# Side-chain substitutions in an antibody against a PF11372 domain protein

A phenylalanine, set between a glycine and a proline in a loop, marks the site that this antibody Fv covers on the PF11372 domain protein from Bacillota. Neighboring helices add a mixture of hydrophobic and polar side chains.

Target sequence: MQTITKHELQKMGFGPSQSADIVRRAKIYLVNKGYGYYSSKRLGRVPLSSVEHILGFPIDTKELEEKHHHA

Starting antibody: VH: EVQLVQSGAEVKKPGASVKVSCKASGYTFTQATIHWVRQAPGQGLEWIGGINTYYGHAKYRRKFQGRVTMTADTSTSTVYMELSSLRSEDTAVYYCTRQLIGDDDIKFDYWGQGTLVTVSS VL: DVQVTQSPSSLSASVGDRVTITCRSSQSLLDSLGDNLLSWYLHKPGKAPQLLIYGASNRASGVPDRFSGSGSGTDFTLTISSLQPEDFATYYCLQTRYIPFTFGQGTKVEIK

Here is the predicted structure of the unmutated complex.
């Protein structure tokens, strides 16, 4: 399962508070979908698909790798 | 009663730009991504790109990268798509469509009425 | 880019016929949460497209029961159990797992 954190979202160009907000909303989405594991405030890594549903776009994993190498 | 109302038809010369508006009503504007889809005469549907109206993040199909800009104005609940350096093959009906954020699936549930853009010499 | 290919490209049918349209994706559309990111649309000339099916099998609000969707991964089917006069249109599948979003080439359903 591919996963993502707020740090990777920041590398994609989101601000620090936007990135945290996206992860927070992704966790709410996952809890509503039946994944109670994500109700924990300690969790900062979420499935990539959950963030994609919050943004409305798929995330290309090559894009994450490319930004990592250049950043 | 979700509605997406688009601006009227446009006739343009090659090399010009066009800016199509899509005004949303009947839902909270920032709860959706707005996408643009076109259909050229005799062709199928083609996704151009979309914009998340809450985060202001846009994505474009590669062939339009550098020629298309999508913007959102939350004060008027309106999304704009600007396509520059127009060619005859850009002649199409352009639709805006809504994708509600946080749904279980990505789907285009409401569509604008379409805007015909004609590019001719 | 992920290719989605519809079959057939066109068909002729009569009112009351059972119609099936297939959509095959070059890559799996099943995401990490178990959702199939495929939807079906109806499009008539001069009108906006209309959502029929999302998540491969979920009927959108207001869509008649005669429309159903099935499949998972790479192979998907739209079925119209008893074709009505208003169903003569072009049908498109759309994959939304990968950028760019890609539509199938369309299936035109014409009156026989």
């Amino acid at each position: 399962m591919q996963t993502i954190t707020k740090h990777e979202l920041q590398k994609m160009g989101f601000g620090p508070s936007q990135s945290a907000d996206i992860v927070r909303r992704a966790k709410i989405y996952l809890v509503n979908k039946g994944y109670g594991y994500y109700s924990s405030k300690r969790l900062g890594r979420v499935p990539l698909s959950s963030v994609e549903h919050i943004l409305g776009f798929p995330i290309d994993t090559k894009e994450l790798e490319e930004k990592h190498h250049h950043a | 009663e979700v509605q997406l109302v688009q601006s009227g038809a446009e006739v343009k010369k090659p090399g010009a730009s066009v800016k199509v508006s899509c005004k949303a009503s009947g839902y909270t504007f920032t709860q959706a991504t707005i996408h643009w889809v076109r259909q050229a005469p005799g062709q199928g549907l083609e996704w151009i790109g979309g914009i998340n109206t809450y985060y202001g993040h846009a994505k474009y199909r590669r062939k339009f990268q550098g020629r298309v800009t999508m913007t959102a104005d939350t004060s008027t609940s309106t999304v704009y798509m600007e396509l520059s350096s127009l060619r005859s093959e850009d002649t199409a009906v352009y639709y805006c469509t809504r994708q509600l954020i946080g749904d279980d699936d990505i789907k285009f549930d409401y569509w604008g009425q379409g805007t015909l853009v004609t590019v001719s010499s | 880019d992920v290719q989605v290919t519809q079959s057939p490209s066109s068909l002729s049918a009569s009112v009351g016929d059972r119609v099936t349209i297939t959509c095959r994706s070059s890559q799996s559309l099943l995401d990490s949460l178990g959702d199939n990111l495929l939807s079906w649309y109806l499009h008539k000339p001069g009108k906006a497209p209309q959502l029929l099916i999302y998540g491969a099998s979920n009927r959108a609000s207001g869509v008649p029961d005669r429309f159903s969707g099935s499949g998972s991964g790479t192979d998907f089917t739209l079925t119209i159990s008893s074709l009505q006069p208003e169903d003569f249109a072009t049908y498109y599948c759309l994959q939304t797992r990968y950028i760019p979003f890609t539509f199938g080439q369309g299936t035109k359903v014409e009156i026989k």

All structures and outcomes here come from computational prediction, and none has been checked by experiment. Antibody residues carry the prefix HC (heavy chain) or LC (light chain) and are numbered sequentially along each chain, while residues without a prefix belong to the target. Each mutant is made from, and compared with, the best design so far, called the reference.

## HC Y54F

HC Y54F, in CDR-H2, is predicted to leave binding about the same. Either ring lies against Arg25, which suggests that the tyrosine hydroxyl adds little in this setting.

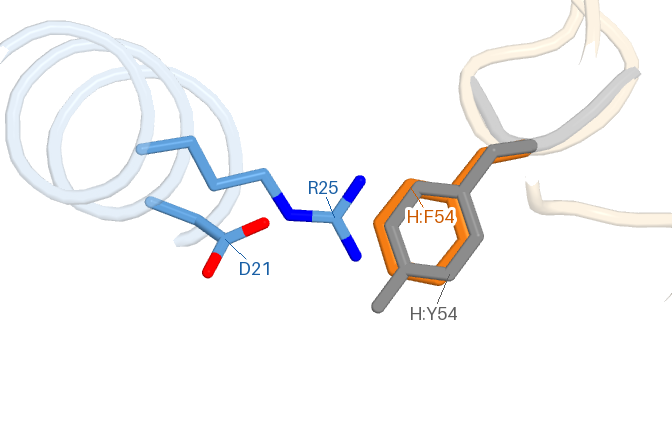
HC Y54F near Asp21 and Arg25, with the old side chain gray, the new one orange and target residues blue. Here and below, any dashes link polar atoms that lie close in one sampled model; the text counts only contacts that most of the models share.

## LC I99V

The CDR-L3 mutation LC I99V is computed to be neutral. Isoleucine contacts Phe57 and Pro58, whereas the shorter valine reaches only Pro58. The contact with Phe57 from this position appears dispensable.

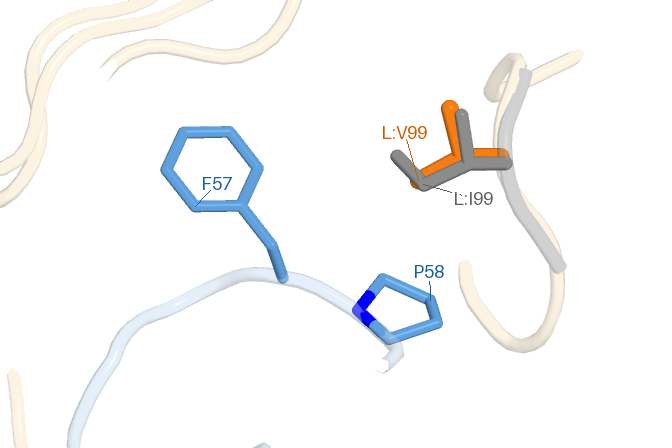
LC I99V beside target Phe57 and Pro58.

## HC N52W

HC N52W is predicted to impair binding. This CDR-H2 asparagine hydrogen-bonds to the backbone of both Ile54 and Leu55. Tryptophan keeps only the Leu55 bond, and although it rests on Leu55 and Phe57, HC Thr33 loses its own bond to Leu55, while HC Tyr54 and HC His57 each lose a contact. The bulky ring probably disturbs a network that a compact amide fits well.

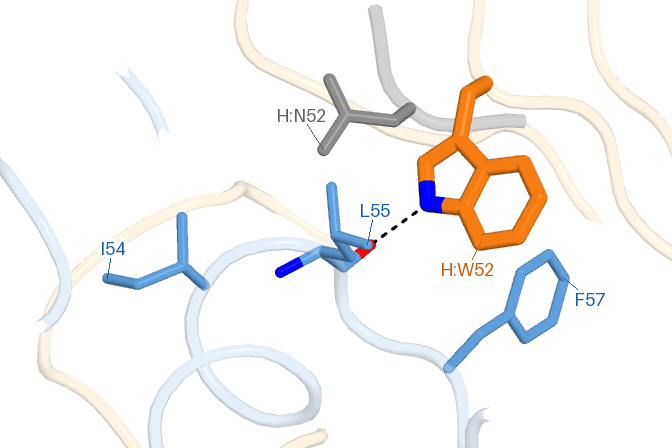
HC N52W with target Ile54, Leu55 and Phe57.

## LC S32T

Predicted binding hardly changes with LC S32T in CDR-L1. Serine hydrogen-bonds to Ser49 through both its backbone and its side chain. Threonine, which also carries a hydroxyl, retains the side-chain bond, gives up the backbone one and touches Met1.

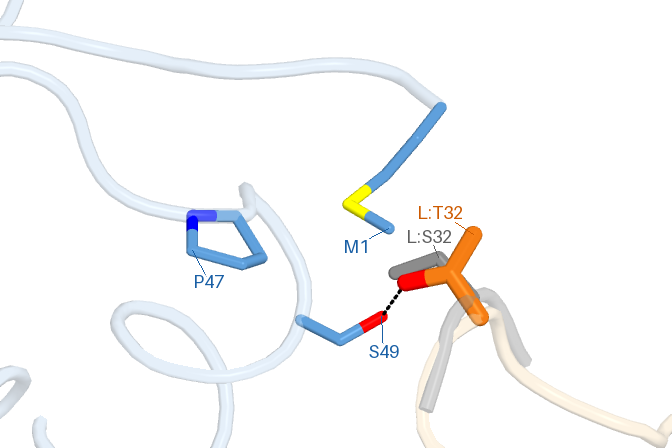
LC S32T among target Met1, Pro47 and Ser49.

## HC I51M

HC I51M has no appreciable computed effect. Both side chains at this CDR-H2 position only graze Phe57, and a new bond from the HC Tyr55 backbone to Gln18 brings no evident benefit.

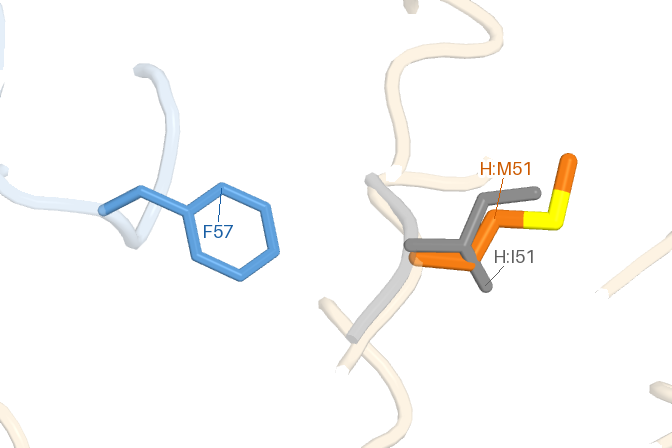
HC I51M and target Phe57.

## LC R97I

LC R97I, in CDR-L3, is computed to be unfavorable. Neither residue makes much contact with Pro58. Elsewhere LC Leu33 parts from Pro47, but the contacts do not clearly explain the result.

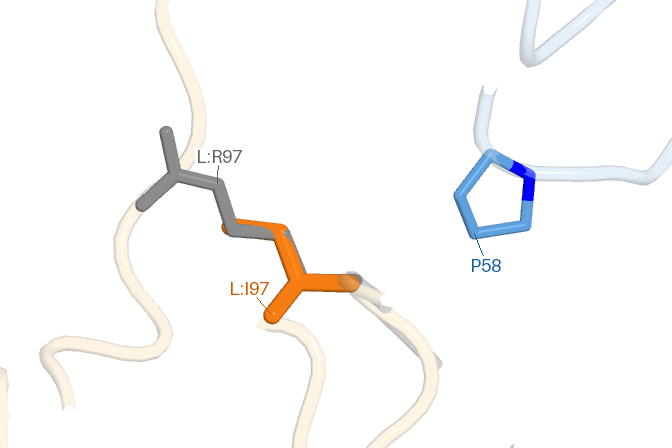
LC R97I and target Pro58.

## HC Y55I

The mutation HC Y55I is predicted to destabilize the complex. The CDR-H2 tyrosine lies against Gln18, Ile22 and Leu55 and hydrogen-bonds to Asp21. Isoleucine contacts Phe14, Gln18 and Ile22 and forms a backbone bond to Gln18, but loses Leu55 and Asp21. Although HC Tyr54 takes over a bond to Asp21, a long ring with a polar tip seems better matched to this mixed surface.

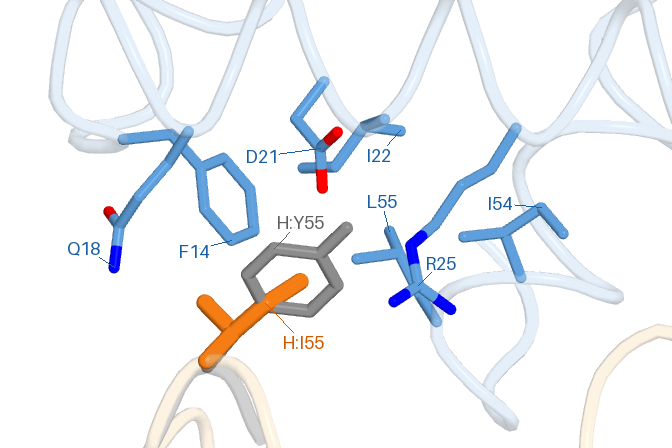
HC Y55I amid target residues including Phe14, Gln18, Asp21, Ile22 and Leu55.

## HC G102N

HC G102N is computed to make little difference. The CDR-H3 glycine forms a backbone-to-backbone hydrogen bond with His53, while asparagine lacks it and merely brushes Tyr29. That bond is apparently not essential.

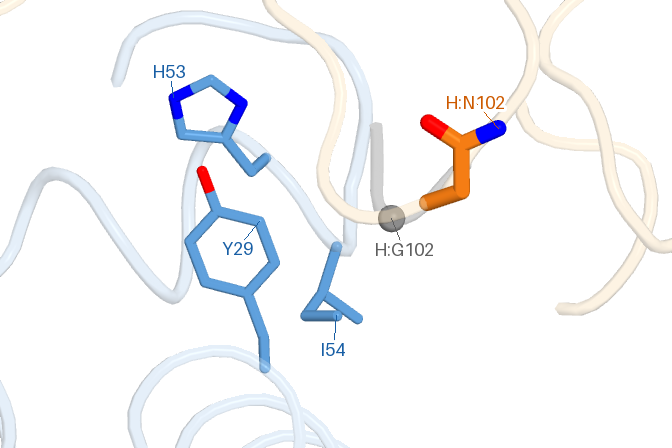
HC G102N near target Tyr29, His53 and Ile54.

## HC T33H

HC T33H is predicted to impair binding severely. The CDR-H1 threonine bonds to the Leu55 backbone and sits against Phe57. With histidine, the complex cannot be modelled reliably, so its contacts are unknown. A plausible cause is that the ring does not fit so close to the target's main chain.

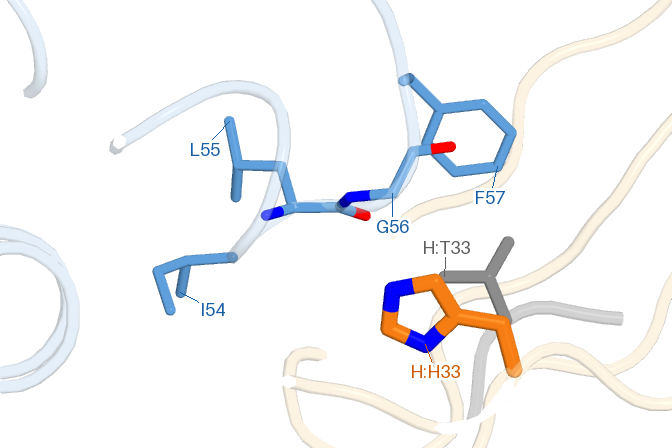
HC T33H with the target segment from Ile54 to Phe57.

## HC G50R

HC G50R is computed to be strongly unfavorable. This CDR-H2 glycine lies just within reach of Phe57, and the arginine mutant yields no trustworthy arrangement of the complex. There is probably no room here for a long, charged side chain.

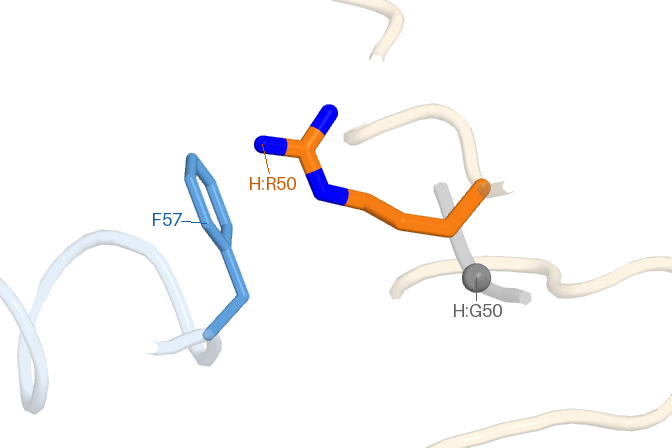
HC G50R and target Phe57.

## HC I101V

HC I101V is predicted to improve binding, and this mutant replaces the starting antibody as the reference. Valine preserves the contact that isoleucine makes with Ile54, and HC Ile106 now meets His53. Removing one carbon may let CDR-H3 settle more closely against the helix.

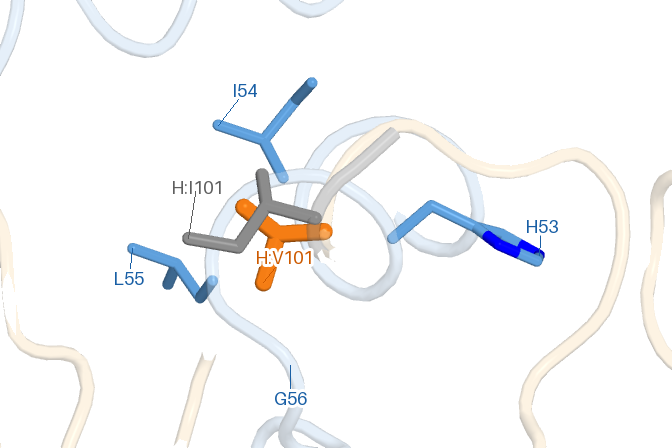
HC I101V with the target segment from His53 to Gly56.

## HC D103R

HC D103R leaves the predicted stability of the complex essentially unchanged. In the reference, this CDR-H3 aspartate only skims Tyr29 and His53, and arginine skims Tyr29 alone. Such marginal contact may explain why even a charge reversal is tolerated.

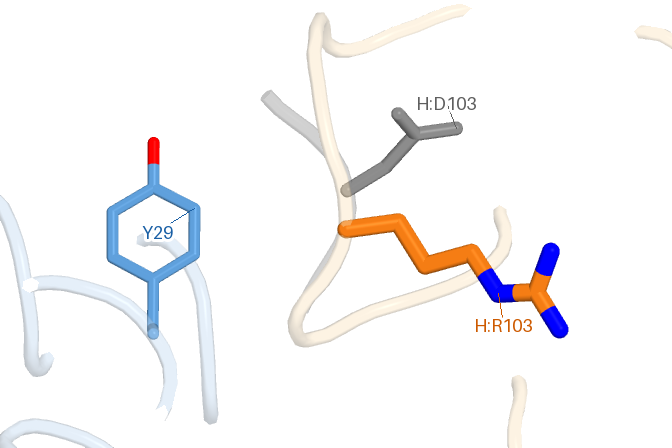
HC D103R and target Tyr29.

## LC S32I

LC S32I is predicted to destabilize the complex. Isoleucine loses both of serine's hydrogen bonds to Ser49 and scarcely reaches Met1 or Ser49. LC Leu33 also separates from Lys33 and Pro47, and HC Val101 from Ile54. Since the similarly branched threonine is tolerated in the starting antibody, the missing hydroxyl or the extra bulk is the likelier cause.

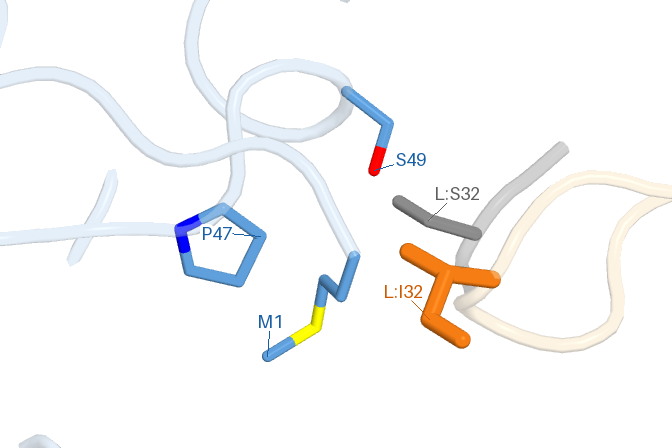
LC S32I among target Met1, Pro47 and Ser49.

## LC I99S

LC I99S is computed to be favorable and joins HC I101V in the reference. Serine contacts Pro58, as isoleucine does, so the main differences lie elsewhere. HC His35 gains a hydrogen bond to the Gly56 backbone, HC Thr33 shifts its packing from Phe57 to Gly56, and HC Trp47 meets Pro58, while CDR-L1 loosens at Pro47 and Ser49. A small polar residue may let the target loop seat against the heavy chain in a way that the earlier valine does not.

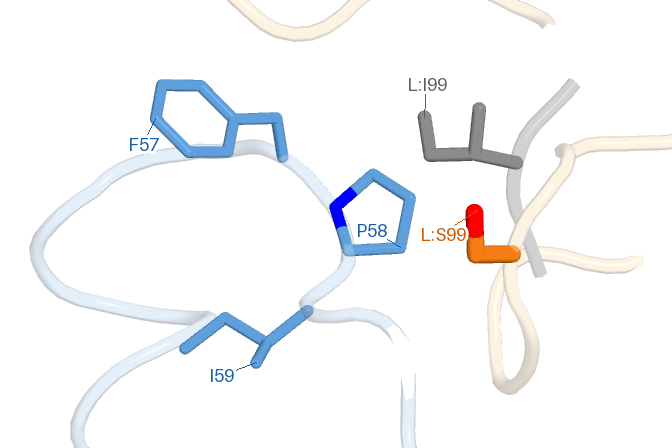
LC I99S beside target Phe57, Pro58 and Ile59.

## LC F101P

The CDR-L3 mutation LC F101P is predicted to stabilize the complex and is carried forward. Proline maintains the phenylalanine's contact with Pro58. HC Lys59 gains a salt bridge to Glu63, HC Asp103 bonds to Asn32, and LC Leu33 trades Lys33 for Ser49. Packing is lost between HC Trp47 and Pro58 and between HC Asn52 and Leu55. The smaller, rigid ring may permit a shift that brings distant polar partners together.

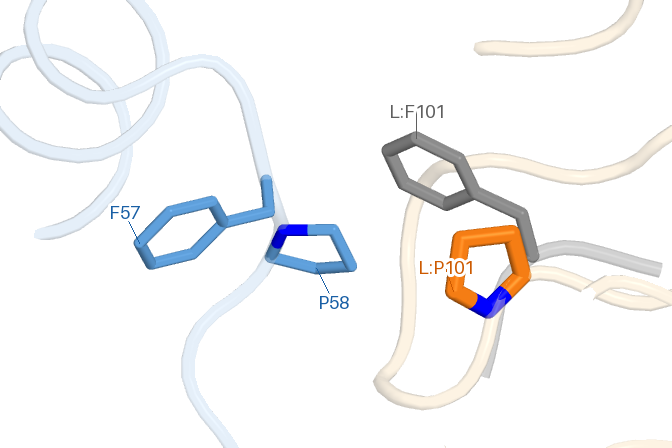
LC F101P beside target Phe57 and Pro58.

## HC I101V + LC I99S + LC F101P

The best design of the series combines these three mutations. It is predicted to bind far better than the starting antibody, and its interface is modelled with confidence.

Final antibody: VH: EVQLVQSGAEVKKPGASVKVSCKASGYTFTQATIHWVRQAPGQGLEWIGGINTYYGHAKYRRKFQGRVTMTADTSTSTVYMELSSLRSEDTAVYYCTRQLVGDDDIKFDYWGQGTLVTVSS VL: DVQVTQSPSSLSASVGDRVTITCRSSQSLLDSLGDNLLSWYLHKPGKAPQLLIYGASNRASGVPDRFSGSGSGTDFTLTISSLQPEDFATYYCLQTRYSPPTFGQGTKVEIK

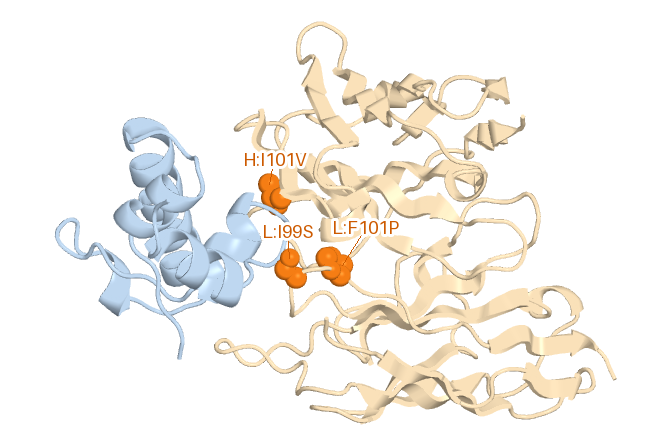
The whole final complex, with the target pale blue, the antibody pale orange and the side chains that differ from the start as orange spheres.

The predictions favor a binder that meets the target backbone from Ile54 to Gly56 with polar side chains of modest size, here HC Thr33, HC His35 and HC Asn52. They also favor a tyrosine at HC 55 to span Asp21 and its hydrophobic neighbors, and a small hydroxyl-bearing residue at LC 32 for Ser49. Salt bridges from HC Lys59 to Glu63 and from HC Arg62 to Glu66 add to the modelled interface, though no mutant tests them.

Around Ile54 and Pro58, compact residues are preferred: valine at HC 101, serine at LC 99 and proline at LC 101. Isoleucine is disfavored at HC 55, LC 32 and LC 97. Above all, the predictions argue against added bulk beside Phe57, at HC 52 and most strongly at HC 33 and HC 50.